Designing an antibody Fv against a Rhizobium DUF6894 protein

The target was a DUF6894 domain-containing protein from Rhizobium, or possibly a single domain of it. The site spanned a helical face, neighboring strands and their loops, mixing hydrophobic side chains with many charged ones.

Target sequence: MARFFFHIRRNGVLEMDTEGVEFSNHEAAHADAVRFVRELLAERIMSDGTIDEECVQVASETGDLLSEVECGSLVRLTCASYRT

Starting heavy and light variable domains: VH: QVQLPESGPRLVKPSETLSLTCSVSGESVSSRMYVRTWIRQHPGKGLEWIGNIQGSGSAVYSPSLKTRLTISIDTSKNQFYLRLNSATAADTAVYYCARRYRSLILRDILSSGMDVWGQGTTVTVSS VL: DIVMTQSPLSLPVTPGEPASISCRSSQSLVDGYGFNYLDWYLQKPGQSPQLLIYLASNRASGVPDRFSGSGSGTYFTLKISRVEAEDVGVYYCMQTLQRPRTFGQGTKVEIK

Folding the sequences together gives this model.
Amino acid sequence: MARFFFHIRRNGVLEMDTEGVEFSNHEAAHADAVRFVRELLAERIMSDGTIDEECVQVASETGDLLSEVECGSLVRLTCASYRT
Amino acid sequence: QVQLPESGPRLVKPSETLSLTCSVSGESVSSRMYVRTWIRQHPGKGLEWIGNIQGSGSAVYSPSLKTRLTISIDTSKNQFYLRLNSATAADTAVYYCARRYRSLILRDILSSGMDVWGQGTTVTVSS
Amino acid sequence: DIVMTQSPLSLPVTPGEPASISCRSSQSLVDGYGFNYLDWYLQKPGQSPQLLIYLASNRASGVPDRFSGSGSGTYFTLKISRVEAEDVGVYYCMQTLQRPRTFGQGTKVEIK
């Protein structure tokens, strides 16, 4: 088990995760970050349909940036356009 | 309309396990948008943070309680739990569950504090 | 552990007058982006705590504007511009910078 930190970046502001959460490895921590960003996207769709430039940074206990998940990277429009 | 009622035994014998349940309604306990928290209040004293759990089931504990403490989630019942082994009189308190948003910058509501609390449940550890 | 020290511990008040509560931390609560990881809670008699202020100065939803928070680093203040009878209870500050999260001792506000 290792501790990972899930910092949130939006519009040049970094909200620090001051607790950290334990996972067996970075892959498990990254999967949790992806799940979080998917929930964020669902909330955005239910509100105004805008996908903001938001990012979850997965960091180690020593502060090393291990990966990032951007909201836009999880969306692919392939079938139809929606009127806004 | 999120509600977090606590439940469990009011009296626990020393050395036994203190077990409490927080029932979540109005939102999913497994949501990654929220952090679930246990807090206790000792008689005639202030508040003490016990630990947090996130929707993944990953928990963070107060160092002073960590060796006796387990916090867990049951997604099928939409509940999260406090289990404190080897109870002593020092564990006598009112226990609260609470929640906060995981992030303050994700919505127009910029909250990092515990904005929803349960009603509290009193646990007495007495021989 | 970060120790949080509140002053005063007891604060008798007259309705309509201002009130002020201070909270001092044993370590700075500010990060590199200027956030101060300090919340204020009110526990009214017979009730669960309720959030008043987060990140030192932001009012929680539904909190009247007579409540304000200020301060940075190691010293923080909660002010009530005009105390009302419904404001009685115990006020707590809490730091959220480090684990364990720690509370001040509480300030009991009551009507004279």

All structures and binding changes described here were predicted by a computational model, and none was observed experimentally. Numbering runs sequentially along each chain, without an antibody scheme. Binder residues are marked heavy or light, and all others belong to the target.

At the start, heavy CDR1 lay against the helix around Phe36 and Glu39, and heavy CDR2 followed the stretch from Glu19 to Phe23. Heavy CDR3 reached across Ile8, Glu15 and Leu40, while the light chain met Arg3, Val13, Leu14, Thr18 and Glu19.

Trial 1 tried heavy S30T, heavy S31I and light F35M, and binding dropped, per the model. Heavy position 30 stayed peripheral. Heavy Ser31 had hydrogen-bonded to Glu39, which isoleucine, lacking a hydroxyl, could only rest against. Light Met35 lay on Glu15 where the phenylalanine had covered Val13. Both changes put nonpolar groups beside acids, a plausible cost.

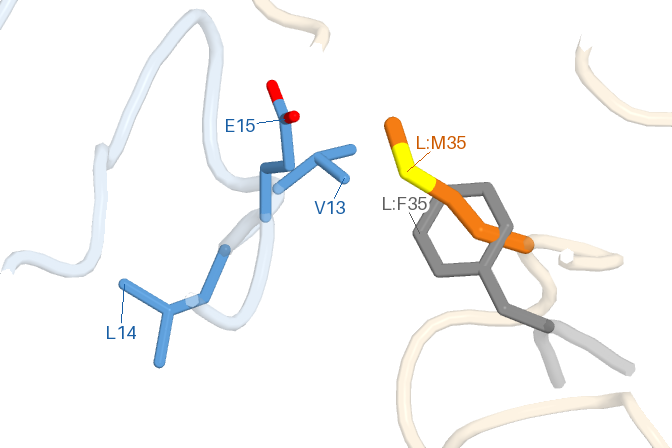
Light F35M is shown near Val13, Leu14 and Glu15, with the old side chain gray, the new one orange and target residues blue. Only one of the repeated predictions is pictured each time, with dashes for its possible hydrogen bonds; the text counts only contacts that most of the models share.

In trial 2, heavy R32E with heavy N52F was likely detrimental to predicted binding relative to the current lead, still the starting design. Heavy Arg32 had formed a salt bridge with Asp32. Glutamate paired with Arg35 instead, but placed its negative charge near Asp32. Heavy Phe52 still touched Glu19 without the asparagine's hydrogen bond. Either swap could have been responsible.

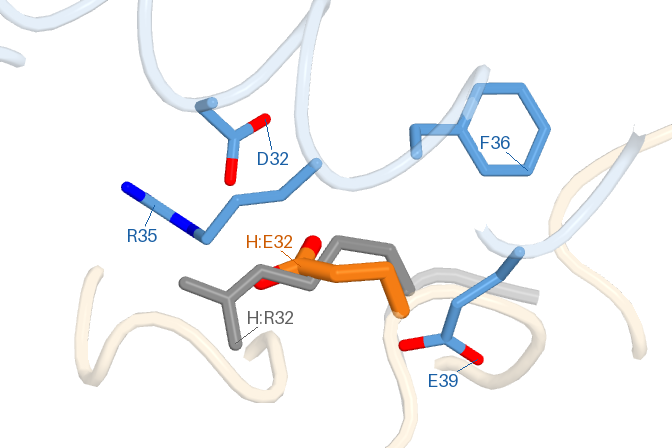
Heavy R32E is shown with Asp32, Arg35, Phe36 and Glu39.

According to the structural model, trial 3's heavy S30Y, heavy S31G and light Y33L greatly decreased binding. No reliable pose emerged, so the new contacts were unknown. The swaps removed the heavy Ser31 hydroxyl that had bonded to Glu39 and the light Tyr33 ring that had covered Val13 and Leu14, and added bulk at the rim.

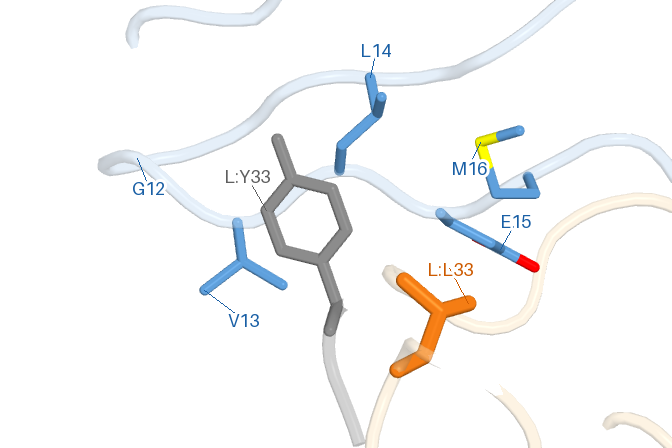
Light Y33L is shown beside the target stretch from Gly12 to Met16.

Applied to the current lead in trial 4, heavy V35I, heavy R100P and light R101Y strongly disfavored predicted binding. The model could not place the antibody with confidence. Heavy Val35 had only grazed Glu19, but heavy Arg100 and light Arg101 had both formed salt bridges with it. Their loss may have left that acid uncompensated, and proline may also have distorted heavy CDR3.

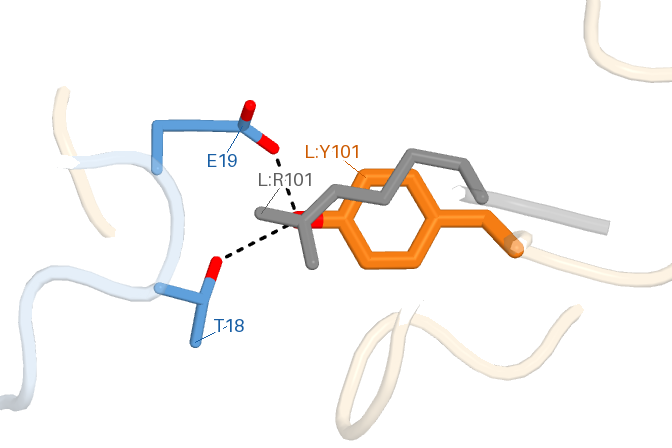
Light R101Y is shown with Thr18 and Glu19.

Trial 5 tried heavy R102M with light L97N, and modelled binding fell sharply. Heavy Arg102 had paired with Asp32 and lain against Phe36, whereas the uncharged methionine merely brushed Glu15 and Asp17. Light position 97 lost only a marginal contact with Thr18. The arginine therefore seemed the larger loss, although it was not tested alone.

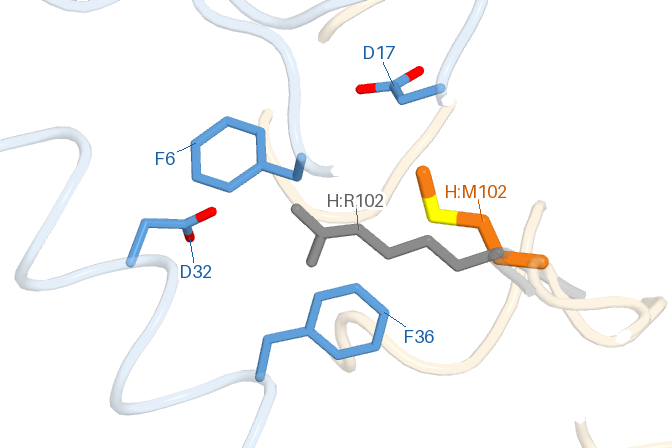
Heavy R102M is shown with Phe6, Asp17, Asp32 and Phe36.

In trial 6, heavy R32Y, heavy S58T and light Y37I were likely harmful to computed binding relative to the current lead. The antibody adopted a different pose. Heavy Tyr32 settled against Phe6 and Phe36, without the arginine's links to Asp32 and Glu39. Heavy Thr58 bonded to Glu19 instead of the Glu22 backbone, and light Ile37 gave up the contact with Thr18. The new aromatic packing apparently did not repay these losses.

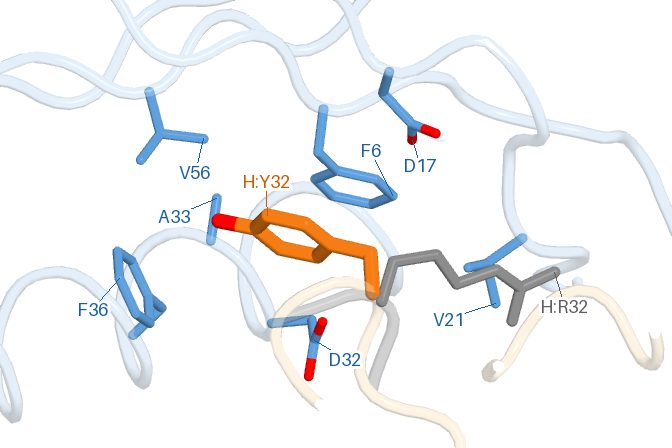
Heavy R32Y is shown near Phe6, Asp32 and Phe36, with the old binder laid onto the new pose.

According to the model, trial 7's heavy S31H, R32Y and N52H decreased binding severely. The original side chains had made polar contacts with Glu39, Asp32 and Glu19, respectively. Rings may have fitted those acids poorly, but the pose was too uncertain to tell.

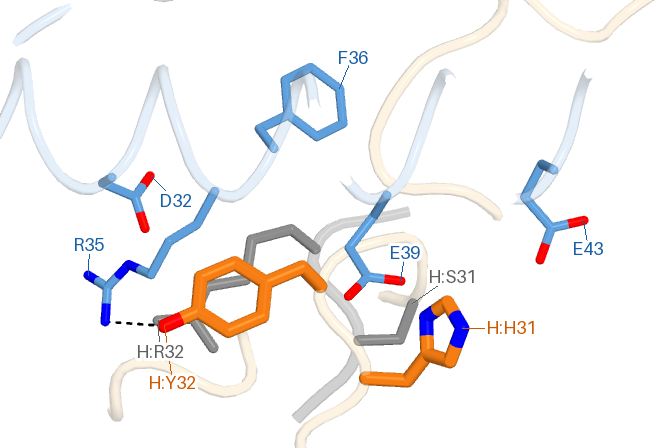
Heavy R32Y and S31H are shown with Asp32, Arg35, Phe36, Glu39 and Glu43.

Applied in trial 8, heavy R32K, heavy S103E and light R101N strongly disfavored modelled binding, and there was no dependable pose to inspect. Lysine preserved the charge that had faced Asp32, though not arginine's geometry. Heavy Glu103 put an acid where serine had bonded to Glu15, and light Asn101 could not form a salt bridge with Glu19. Poorer charge matching was a reasonable guess.

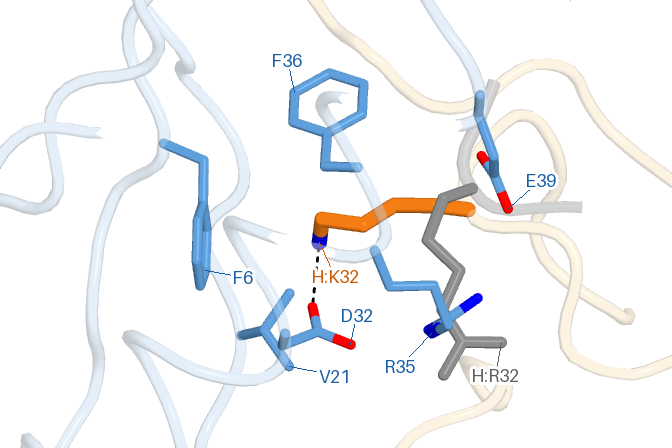
Heavy R32K is shown with nearby residues including Asp32, Arg35, Phe36 and Glu39.

Trial 9 tried heavy S58P, heavy L106F and light R99E, and binding declined, per the model. Proline lost the serine's hydrogen bond to the Glu22 backbone. Heavy Leu106 had nestled among Ile8, Phe36, Leu40 and Glu54, while the larger phenylalanine left Phe36 and leaned on Arg10 and Arg44. Light Glu99 removed a like-charge encounter with Arg3 but found no steady partner, so the charge reversal bought no salt bridge.

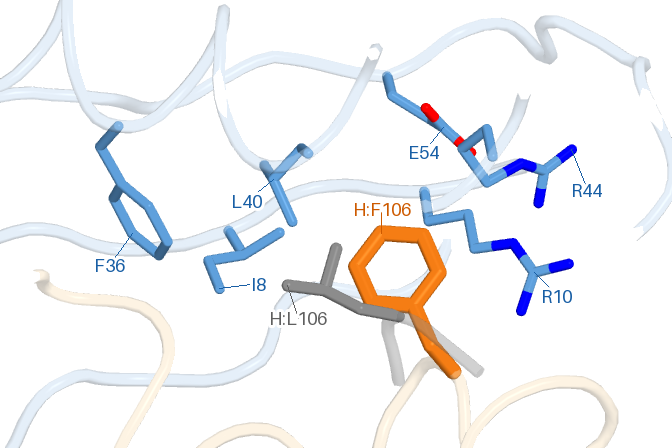
Heavy L106F is shown with Ile8, Arg10, Phe36, Leu40, Arg44 and Glu54.

In trial 10, heavy M33L with heavy L104V was likely beneficial for predicted binding, and this design became the current lead. Heavy Leu33 kept methionine's contacts with Phe36, Glu39 and Leu40 and also reached Glu43. Heavy Val104 retained the backbone hydrogen bond to Glu15 but lost leucine's packing there. A better fit along the helix was a plausible cause, though the swaps were not separated.

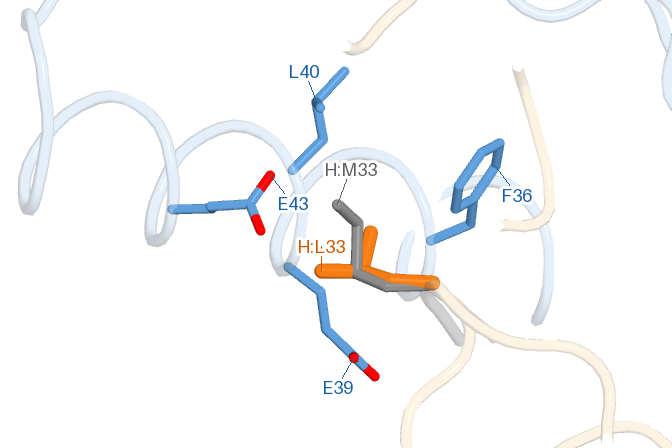
Heavy M33L is shown with Phe36, Glu39, Leu40 and Glu43.

According to the structural model, trial 11's heavy L33I, heavy S58R and light Y33S decreased binding. Isoleucine, branched nearer the backbone, no longer reached Leu40. Heavy Arg58 lost the bond to Glu22 and brought positive charge near Arg3. Light Ser33 only skimmed the surface where tyrosine had rested on Leu14 and Met16. Each swap carried a possible penalty.

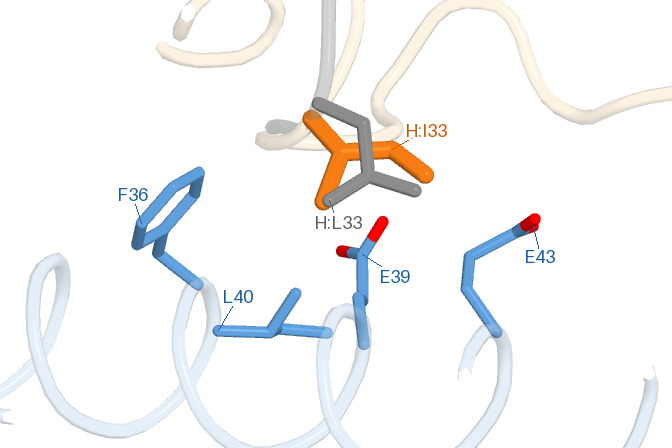
Heavy L33I is shown with Phe36, Glu39, Leu40 and Glu43.

Applied to the current lead in trial 12, heavy L33M and D108Y disfavored computed binding. The restored methionine lost contact with Glu43. Heavy Tyr108 traded aspartate's salt bridge with Arg10 for packing against Leu40, Glu43 and Arg44, and heavy Arg107 now sat near the like charges of Arg10 and Arg44. The result fitted a preference for leucine at heavy 33, but the charge changes could equally have explained it.

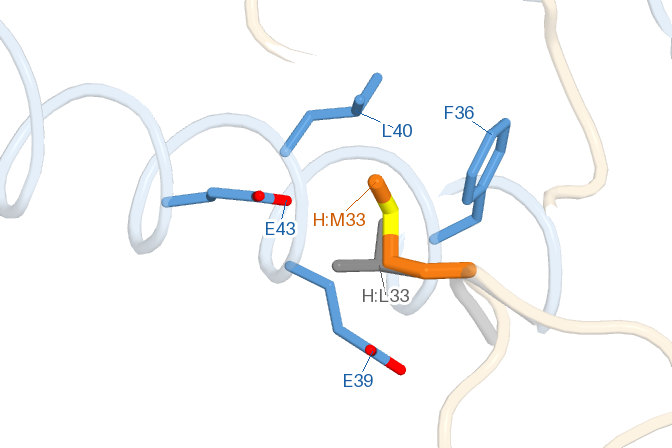
Heavy L33M is shown with Phe36, Glu39, Leu40 and Glu43.

Trial 13 tried heavy A59Q, and binding held about steady, per the model, so the swap was not kept. Alanine had scarcely reached Arg3, and glutamine made a backbone hydrogen bond to it. Meanwhile heavy Ile105 slipped from Arg9 and light Tyr33 from Met16, perhaps offsetting any gain.

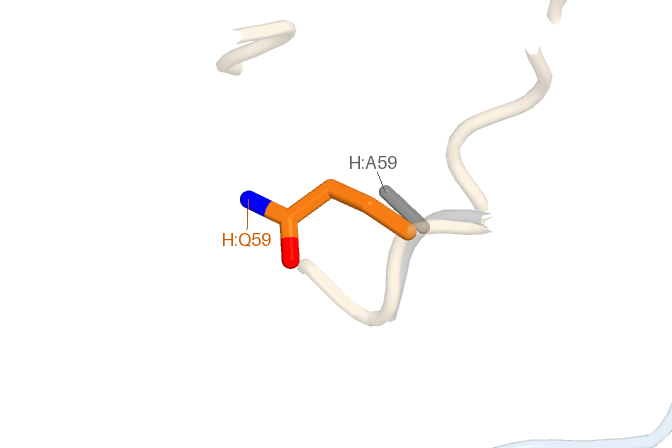
Heavy A59Q is shown with no target residue close enough to draw.

In trial 14, heavy S56G was likely detrimental to modelled binding relative to the current lead. Serine had rested against Phe23, while glycine only grazed Val21. Nearby, heavy Asn52 lost its packing with Glu19, and heavy Ser58 switched its hydrogen bond from Glu22 to Arg3. This lone swap suggested that the serine also helped hold heavy CDR2 in position.

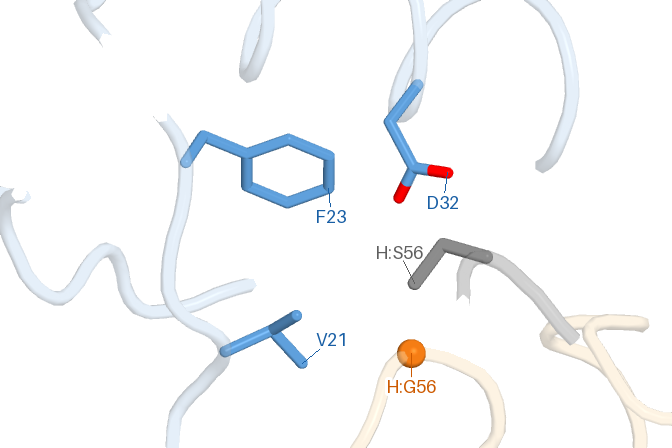
Heavy S56G is shown with Val21, Phe23 and Asp32.

According to the model, trial 15's heavy N52R and light R101Y greatly decreased binding. Heavy Arg52 formed a salt bridge with Glu19 in place of asparagine's hydrogen bond, and light Tyr101 bonded to Glu19 where arginine had bonded to Thr18. Light Thr96 also lost its backbone bond to Thr18. Supplying Glu19 with partners was apparently insufficient when the hold on its neighbor loosened.

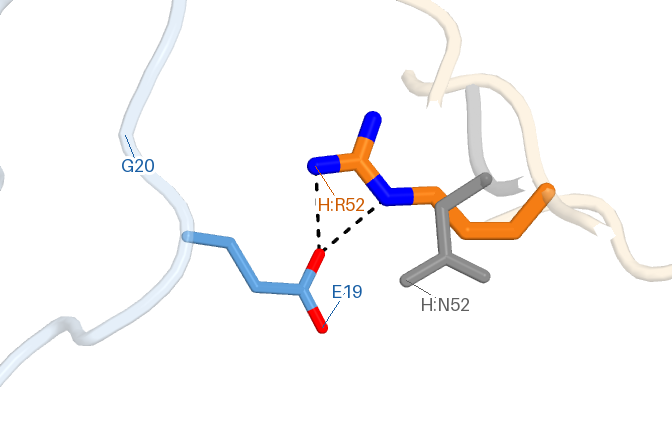
Heavy N52R is shown with Glu19 and Gly20.

Applied to the current lead in trial 16, heavy V104W favored predicted binding and was carried forward. Tryptophan kept valine's backbone hydrogen bond to Glu15 and added both packing and a side-chain hydrogen bond there. The gain belonged to this swap alone, probably because the indole offered a broad surface together with an NH donor, which neither valine nor the original leucine had in its side chain.

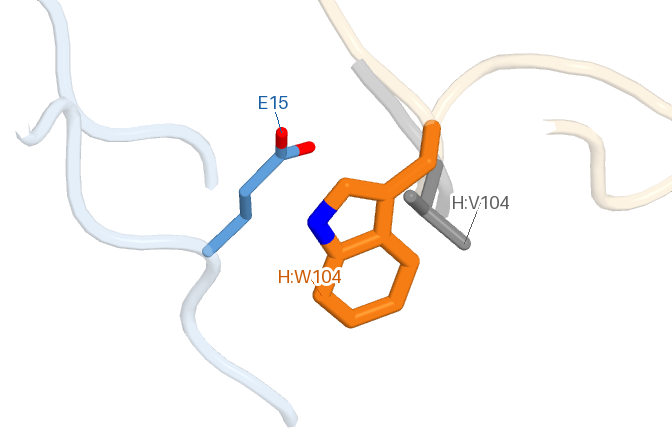
Heavy V104W is shown with Glu15.

Trial 17 tried heavy Q54Y, heavy S103H and light Y33E, and binding rose, per the model, so all were kept. Heavy Gln54 had hardly engaged the target, whereas tyrosine hydrogen-bonded to Glu19 and lay against it and Val21. Heavy His103 preserved serine's bond to Glu15 while filling space beside Phe6, Ile8 and Phe36. Light Glu33 kept the contact with Leu14 but lost Val13. The new rings seemed the likeliest contributors, though no swap was isolated.

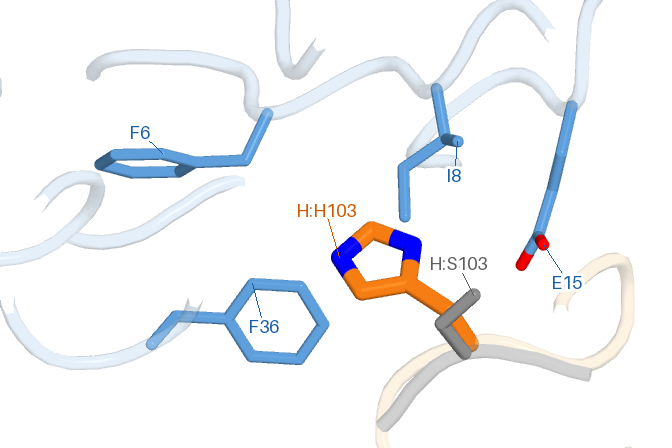
Heavy S103H is shown with Phe6, Ile8, Glu15 and Phe36.

This design was the best overall, with predicted binding far better than at the start. It carried heavy M33L, Q54Y, S103H and L104W, together with light Y33E.

Final sequences: VH: QVQLPESGPRLVKPSETLSLTCSVSGESVSSRLYVRTWIRQHPGKGLEWIGNIYGSGSAVYSPSLKTRLTISIDTSKNQFYLRLNSATAADTAVYYCARRYRHWILRDILSSGMDVWGQGTTVTVSS VL: DIVMTQSPLSLPVTPGEPASISCRSSQSLVDGEGFNYLDWYLQKPGQSPQLLIYLASNRASGVPDRFSGSGSGTYFTLKISRVEAEDVGVYYCMQTLQRPRTFGQGTKVEIK

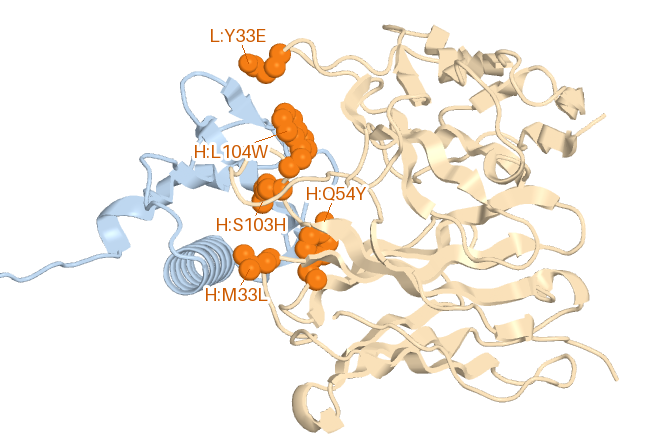
The whole final complex is shown with the target pale blue, the binder pale orange and side chains that differ from the start as orange spheres.

Taken together, the predictions favored meeting the target's acids with positive charges and hydrogen-bond donors. Heavy Arg32 and Arg102 served Asp32, and heavy Ser31 served Glu39. Heavy Asn52, heavy Arg100 and light Arg101 surrounded Glu19, with the last also holding Thr18. Rings able to both pack and hydrogen-bond were favored too, most clearly tryptophan at heavy 104, and less certainly tyrosine at heavy 54 and histidine at heavy 103. The hydrophobic patch of Ile8, Phe36 and Leu40 was covered by leucines at heavy 33 and 106 and isoleucine at heavy 105, while small polar serines suited heavy 56 and 58.

The predictions disfavored glycine at heavy 56. They also disfavored combinations that removed the arginines facing Asp32 or Glu19, replaced hydrogen-bonding side chains with purely nonpolar ones, or brought new like charges together, although those warnings rested on grouped swaps whose individual costs remained uncertain.